# Reading an antibody interface on ribosomal protein L18

An asparagine sits in a loop of our target, 50S ribosomal protein L18 from Flavobacteriales, just ahead of a strand rich in isoleucine and leucine. The binder, an antibody Fv, meets both loop and strand.

Target sequence: MKGNNRNIRNMNIPRLSVFRSNKEIYVQIIDDINQITLISYSSIIEKKKNNKKMTKSEMSNIVGKKIAEKMLKLKIKKIFVDIKKYRYKGRIKILIEAIRKNGIKI

Starting design: VH: QVQLQQSGAELVKPGASVKLSCKASGYTFTDFAMYWVKQRPGQGLEWIGEILLRYNKLNFNEKFKSKATLTVDKSSSTAYMQLSSLTSEDSAVYYCTRRGRDEYWGQGTLVTVSA VL: DIQMTQSPASLSVSVGETVTITCRASENVYNFLAWYQQKQGKSPQLLVYAASNLADGVPSRFSGSGSGTQYSLKINSLQSEDFGSYYCQHKDPGTLTFGGGTKLEIK

This is the structural model for those sequences.
């Protein structure tokens, strides 16, 4: 049972949840106390707002920047990162480092 | 034990306003979001809007943004929803709901708009 | 806004049967989908959250599944207390959408 790992974490700190497919990356900032999503952003949303051709790596960086900006507007300055079964490399690493670079403590 | 106690049934005339209350107990009121749901007789559920108390943020279904006003009184742990410019389309049961790992619903308040 | 299309709208079945109710989203909802049960005259009750997790106290004959845009609620060996209406729900930041509902009736 994985409940012990979740019992250790500070539930007052929002959780970043990532979903990744071959084409897209989607992030949510979740309040686990309320069981609600506070903010989300995705490569799909970015593509709708911007027709500029981008690599998947460039897109991951932009998604990370945008979600960090939205967090700061809600005065969320620290998060717990939940990358699920993904490894910390490639697009996931680029996303998380972009969030950190844009003023969020991880 | 968590409870959401809603105000009693309302019979009101078209064009009037009504203010519904939802008194919360058994938990830290300001830690949890509160949202409101409309259900017309024999119809499905419609989300009206929410207050994210931890973040002082209101979110509305655009359909209800000019119809409903959501407020709270933190000292009495009570959420309020005011419905304005009532029409027969506003006749429904209205629920308050506390979000969380466990979800709690009030018993509902029936509003009947009748000429 | 995301549209949630629920099917069937109503279903007439007997105790002991297995039923499946489906919910289709207009776009990917990333497993942020819940199922609610509403018995006549009562407030809704959460059955399933995050597509497949049973809420506390929900009998194991209920199960949720799906991904992407297609989700299902399955009720194995239907009991008499399971009749009522069922709703799927998706929640985004700033919005919440219910499906149109499925009324489950005794045959």
């Amino acid at each position: 049972m994985k409940g012990n790992n979740r019992n250790i974490r500070n539930m007052n700190i929002p959780r970043l949840s990532v979903f990744r497919s071959n084409k897209e990356i989607y992030v949510q900032i979740i309040d686990d106390i309320n069981q609600i999503t506070l903010i989300s952003y995705s490569s799909i949303i970015e593509k709708k707002k911007n027709n500029k051709k981008m690599t998947k790596s460039e897109m991951s960086n932009i998604v990370g920047k945008k979600i960090a900006e939205k967090m700061l507007k809600l005065k969320i300055k620290k998060i717990f990162v939940d990358i699920k079964k993904y490894r910390y490399k490639g697009r996931i690493k680029i996303l998380i480092e972009a969030i950190r670079k844009n003023g969020i403590k991880i | 034990q968590v409870q959401l106690q809603q105000s009693g049934a309302e019979l009101v005339k078209p064009g009037a306003s009504v203010k519904l209350s939802c008194k919360a107990s058994g938990y830290t009121f300001t830690d949890f979001a509160m949202y409101w749901v409309k259900q017309r007789p024999g119809q499905g559920l419609e989300w009206i809007g929410e207050i994210l108390l931890r973040y002082n943020k209101l979110n509305f279904n655009e359909k209800f943004k000019s119809k409903a006003t959501l407020t709270v009184d933190k000292s009495s742990s009570t959420a309020y929803m005011q419905l304005s410019s009532l029409t027969s389309e506003d006749s429904a049961v209205y629920y308050c709901t506390r979000r969380g790992r466990d979800e709690y619903w009030g018993q509902g308040t029936l509003v009947t708009v009748s000429a | 806004d995301i549209q949630m299309t629920q099917s069937p709208a109503s279903l007439s079945v007997s105790v002991g049967e297995t039923v499946t109710i489906t919910c289709r989203a207009s776009e990917n909802v990333y497993n942020f989908l819940a199922w609610y049960q509403q018995k006549q005259g009562k407030s809704p009750q959460l059955l399933v959250y995050a597509a497949s997790n049973l809420a506390d106290g929900v009998p194991s004959r209920f199960s949720g599944s799906g991904s992407g845009t297609q989700y299902s609620l399955k009720i194995n060996s239907l009991q008499s207390e399971d009749f009522g209406s069922y709703y799927c729900q998706h929640k985004d930041p700033g919005t919440l959408t219910f499906g149109g509902g499925t009324k489950l009736e005794i045959k």

That asparagine is target Asn34, and the backbone of VH Asp31, Ala33 and Gly100 starts out hydrogen bonded to it. Numbering runs sequentially along each chain, following no antibody scheme. Every structure here, and every gain, loss or tie, is computed rather than measured. Each trial mutates the baseline, the best design so far.

## 1. VL Lys91Asp

Q: VL Lys91 rests against target Ile36. What does reversing its charge do?

A: Predicted binding is about level, so the baseline stays. Aspartate keeps that contact and adds a hydrogen bond to the target Thr37 backbone, with no evident benefit.

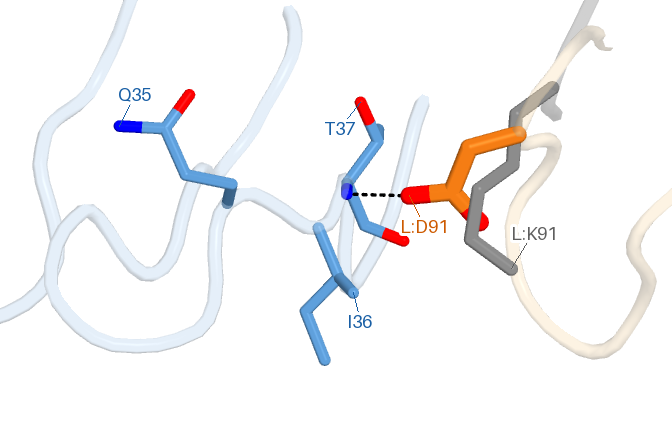
VL Lys91Asp near target Gln35, Ile36 and Thr37, with the old side chain gray, the new orange and the target blue. Throughout, dashed lines are the polar contacts of just the one model drawn; only those that persist from model to model count as bonds in the text.

## 2. VH Arg54Met + Arg101Lys

Q: VH Arg54 hydrogen bonds to target Asn12 and forms a salt bridge with target Asp31, while VH Arg101 lies against target Gln35. What if both change?

A: The result is a far poorer predicted binder, with no reliable pose. Methionine cannot form the salt bridge, a plausible cause, but neither mutation is tested alone.

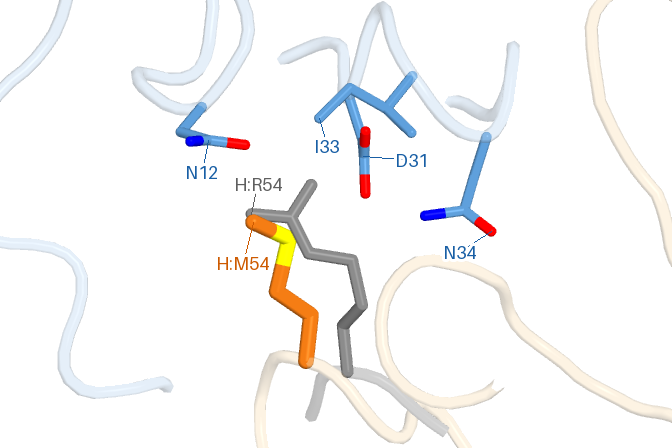
VH Arg54Met near target Asn12, Asp31, Ile33 and Asn34.

## 3. VH Ala33Ser

Q: The VH Ala33 backbone bonds to target Asn34. Does adding a hydroxyl matter?

A: Predicted binding hardly moves, and alanine stays. Serine makes the same bond, as suits a backbone contact.

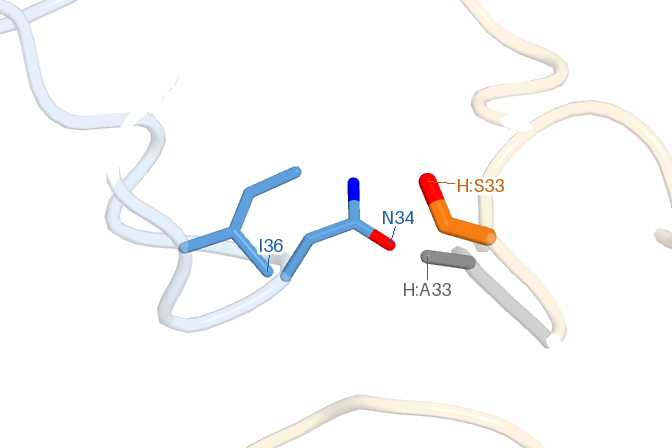
VH Ala33Ser beside target Asn34 and Ile36.

## 4. VL Phe32Asn

Q: VL Phe32 leans on target Gln28. How does a small amide compare?

A: It makes a better predicted binder and the new baseline. Asparagine only grazes target Tyr26, Gln28 and Thr37; these polar neighbors may suit it better than a bulky ring.

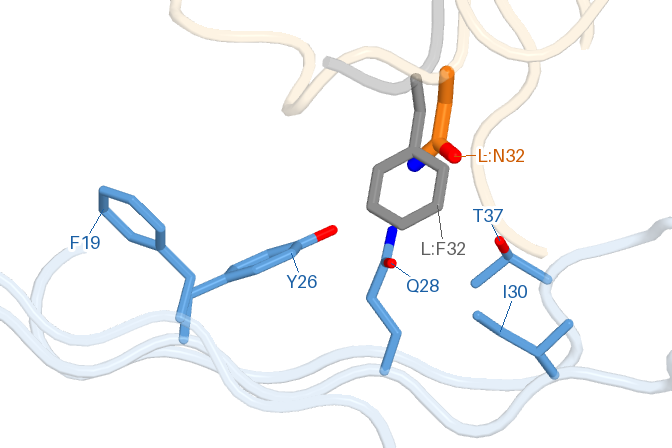
VL Phe32Asn among target Tyr26, Gln28 and Thr37.

## 5. VL Asp92Leu

Q: VL Asp92 just brushes target Thr37. What happens with leucine?

A: This is a better predicted binder, and it carries forward. Leucine only skims target Tyr26 and Thr37, but VL Asn32 gains a hydrogen bond to target Gln28. Removing the charge may help the neighboring loop settle.

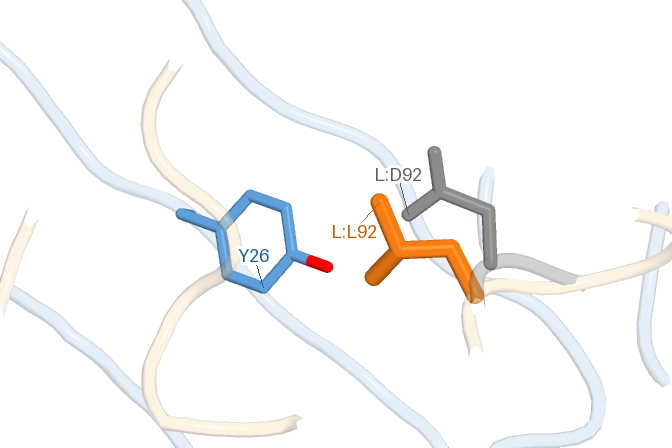
VL Asp92Leu beside target Tyr26.

## 6. VH Arg99Tyr

Q: VH Arg99 lies against target Ile36. How does tyrosine fare there?

A: The design is a far poorer predicted binder. Tyrosine still meets target Ile36, but hydrogen bonds vanish between VH Gly100 and target Asn34, and between VL Asn32 and target Thr37. The rigid ring may shift the fit.

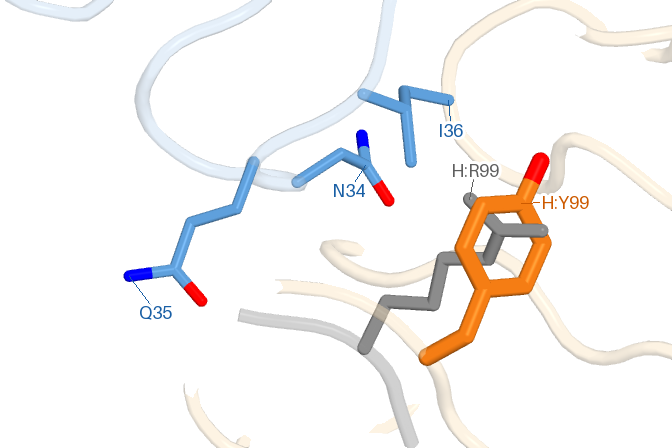
VH Arg99Tyr near target Asn34, Gln35 and Ile36.

## 7. VH Arg99Asn

Q: What if asparagine replaces the same arginine against target Ile36?

A: Again we get a much poorer predicted binder. That contact persists, while VL Yr49's neighbor, target Gln35, loses its packing with the VL framework. With both a ring and a small amide falling short, arginine's charge or flexible reach probably matters.

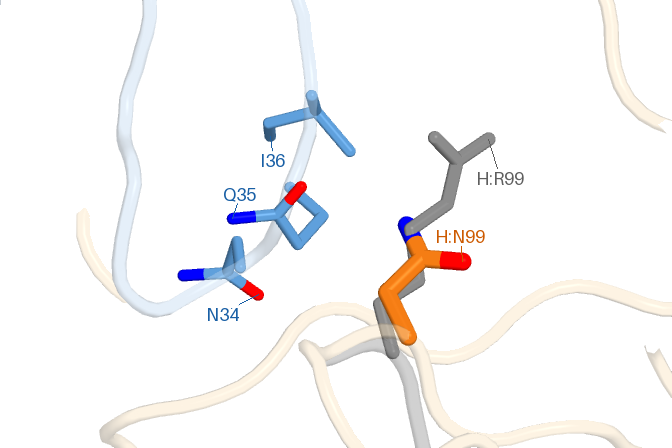
VH Arg99Asn near target Asn34, Gln35 and Ile36.

## 8. VH Gly100Phe

Q: VH Gly100 bonds to target Asn34, backbone to backbone. What does a large side chain do?

A: It yields a far poorer predicted binder whose placement is uncertain. The loop may need glycine's small size or unusual backbone freedom.

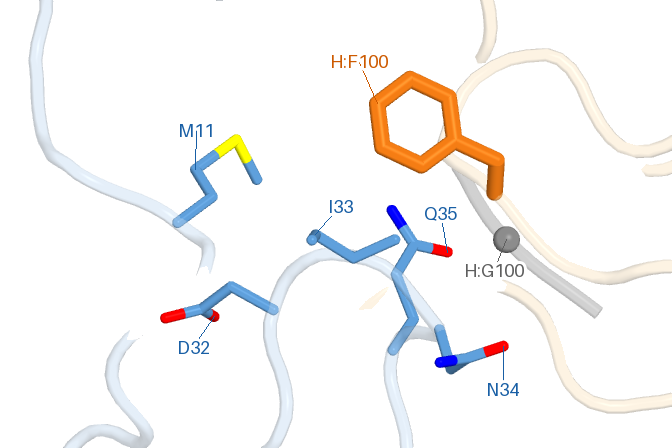
VH Gly100Phe near target Ile33, Asn34 and Gln35.

## 9. VH Arg99Phe + Gly100Leu

Q: These VH neighbors contact target Ile36 and Asn34, respectively. What if both become hydrophobic?

A: Together they make a much poorer predicted binder. Phenylalanine finds no lasting contact, and leucine presses on target Asn34 and Gln35 without the backbone bond. VL Tyr49 leaves target Gln35. New packing by VH Phe32 and VL Leu92 apparently cannot compensate.

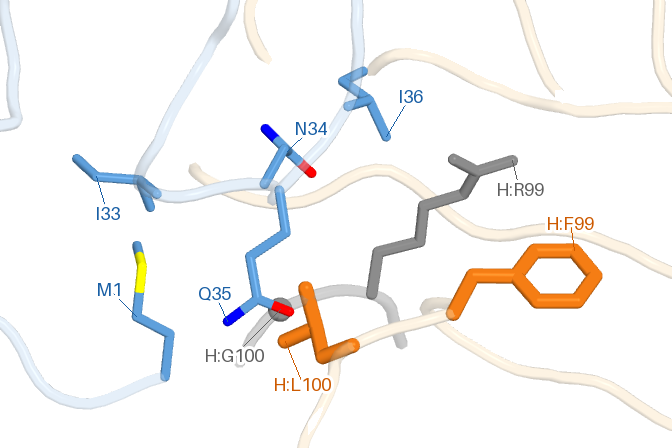
VH Arg99Phe + Gly100Leu near target Asn34, Gln35 and Ile36.

## 10. VH Gly100Pro

Q: How does proline compare with the glycine bonded to target Asn34?

A: The variant is a far poorer predicted binder. Proline touches target Asn34 and Gln35, but the backbone bond goes, as do the hydrogen bonds of VL Asn32. Proline restricts the backbone and lacks an amide hydrogen, and either could matter.

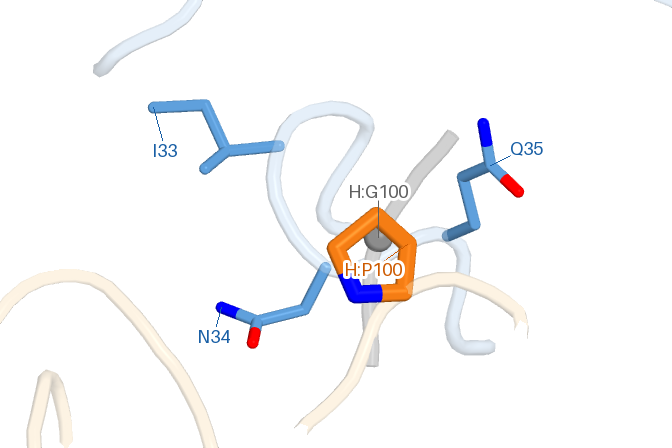
VH Gly100Pro beside target Ile33, Asn34 and Gln35.

## 11. VL Tyr30Arg

Q: VL Tyr30 sits against target Phe19 and Tyr26. What does arginine do here?

A: It gives a poorer predicted binder. Arginine retains only target Tyr26, VL Asn32 loses its hydrogen bonds, and VL Tyr49 leaves target Gln35. The target's aromatic pair probably favors another ring.

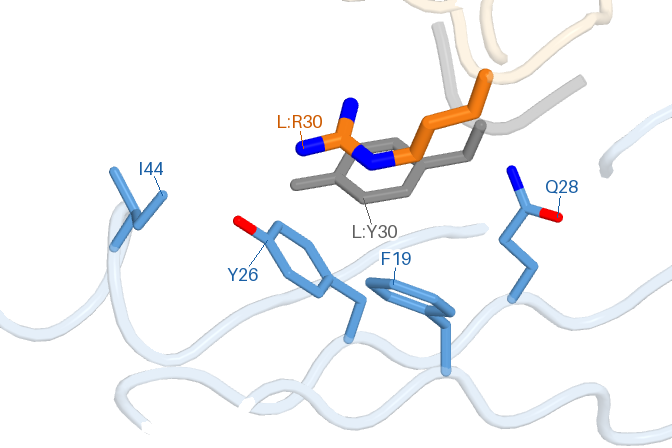
VL Tyr30Arg near target Phe19, Tyr26, Gln28 and Ile44.

## 12. VH Asp31Leu

Q: VH Asp31 bonds to target Asn34 through its backbone. Does switching to leucine matter?

A: Yes, this better predicted binder becomes the baseline. The backbone bond is unchanged, so the contacts leave the gain unexplained.

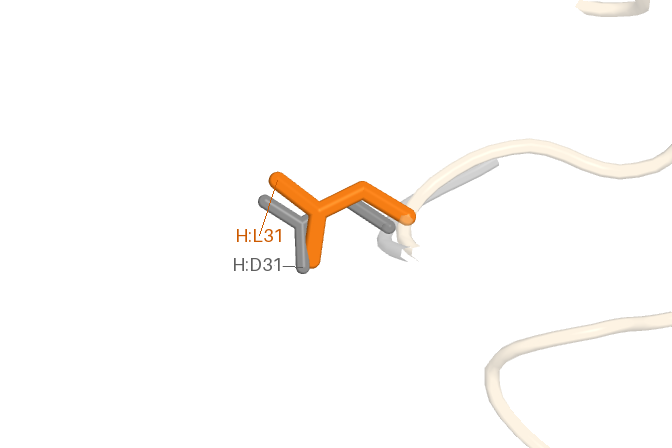
VH Asp31Leu, with no target residue close enough to draw.

## 13. VH Leu31Asp + VL Asn32Glu

Q: The VH Leu31 backbone bonds to target Asn34, and VL Asn32 bonds to target Gln28 and Thr37. What if both turn acidic?

A: The pair produces a poorer predicted binder. Glutamate keeps its position's hydrogen bonds, while aspartate trades the backbone bond for packing on target Ile33. VH Arg99 and Gly100 lose bonds to the target backbone, though VL Glu27 gains a salt bridge to target Lys48. Undoing trial 12 may explain part of the drop.

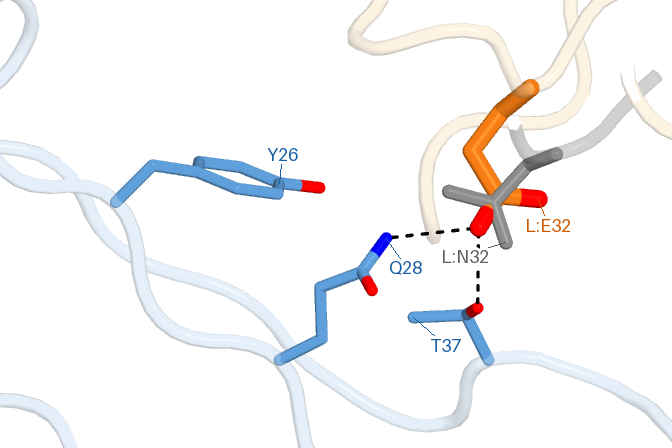
VL Asn32Glu among target Tyr26, Gln28 and Thr37.

## 14. VH Phe32Tyr + VL Lys91Arg

Q: VH Phe32 rests on target Ile33, and VL Lys91 now only grazes target Thr37. What do two conservative mutations bring?

A: They bring a better predicted binder, and both join the baseline. Tyrosine stays on target Ile33, and arginine lightly touches target Gln35 and Thr37. The contacts reveal no clear cause, and neither mutation can take sole credit.

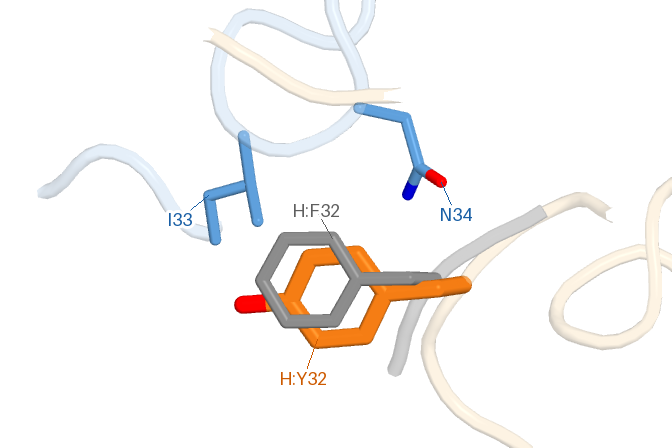
VH Phe32Tyr beside target Ile33 and Asn34.

## 15. VH Tyr32Phe + Tyr55Arg

Q: VH Tyr32 meets target Ile33. VH Tyr55 hydrogen bonds to target Asp31 and nestles against it and target Leu38 and Ile76. What follows from changing both?

A: The outcome is a poorer predicted binder. Phenylalanine keeps target Ile33, but arginine holds only target Ile76. Losing the combined bonding and packing of VH Tyr55 is a likely cause, though the reversion may contribute.

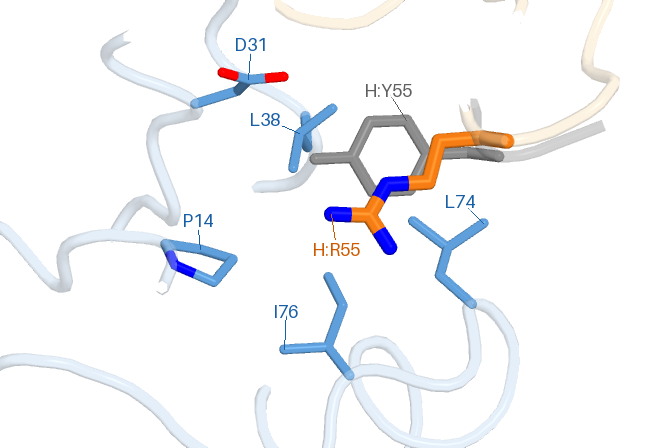
VH Tyr55Arg near target Asp31, Leu38 and Ile76.

## 16. VL Tyr30Asn

Q: What if asparagine replaces the tyrosine lying against target Phe19 and Tyr26?

A: This is a far poorer predicted binder. Asparagine loses both rings and scarcely reaches target Gln28. Alongside trial 11, this suggests the position needs a broad packing surface.

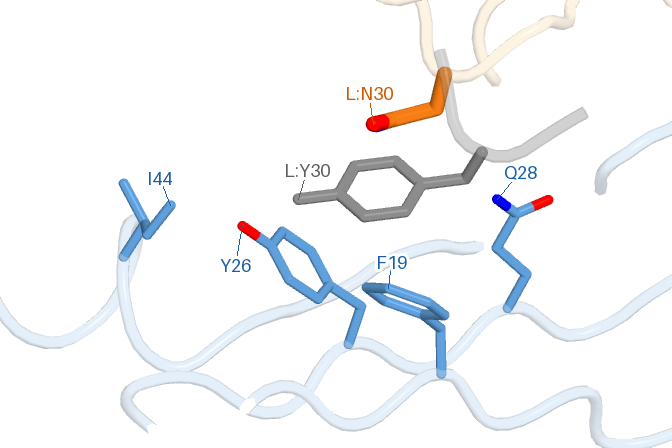
VL Tyr30Asn near target Phe19, Tyr26 and Gln28.

## 17. VH Tyr55Pro + Arg99Val

Q: VH Tyr55 contacts target Asp31, Leu38 and Ile76, while VH Arg99 covers target Ile36 and bonds to the target Gln35 backbone. How do proline and valine fare?

A: They make a much poorer predicted binder, without a trustworthy pose. Both lack their predecessors' reach and side-chain hydrogen bonding, so either could be responsible.

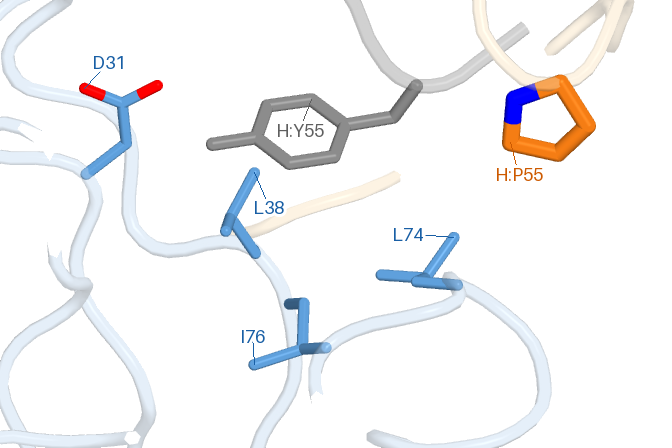
VH Tyr55Pro, laid onto the earlier design's pose, near target Asp31, Leu38 and Ile76.

## What this target wants

The best design comes from trial 14 and carries VH Asp31Leu + Phe32Tyr with VL Phe32Asn + Lys91Arg + Asp92Leu. It is a far better predicted binder than the start, with a confidently modelled interface.

Final design: VH: QVQLQQSGAELVKPGASVKLSCKASGYTFTLYAMYWVKQRPGQGLEWIGEILLRYNKLNFNEKFKSKATLTVDKSSSTAYMQLSSLTSEDSAVYYCTRRGRDEYWGQGTLVTVSA VL: DIQMTQSPASLSVSVGETVTITCRASENVYNNLAWYQQKQGKSPQLLVYAASNLADGVPSRFSGSGSGTQYSLKINSLQSEDFGSYYCQHRLPGTLTFGGGTKLEIK

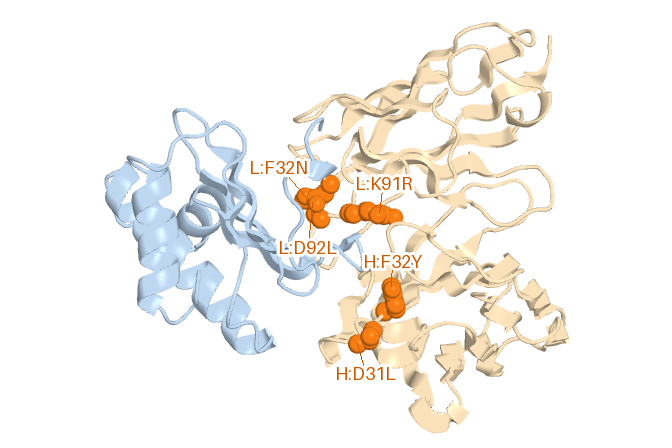
The final complex, with the target pale blue, the binder pale orange and side chains that differ from the start as orange spheres.

The predictions favor backbone hydrogen bonds to target Asn34 from VH positions 31, 33 and 100, with glycine at VH 100 and a long, charged arginine at VH 99 over target Gln35 and Ile36. Tyrosines suit the flanks: VL 30 against target Phe19 and Tyr26 and, on evidence from paired mutations, VH 55 against target Asp31, Leu38 and Ile76.

They also favor a small amide at VL 32, facing target Gln28 and Thr37, and leucine over aspartate at VH 31 and VL 92. They argue against replacing VH Arg99 or Gly100, removing the flanking rings, or changing VH Arg54 and Arg101 together.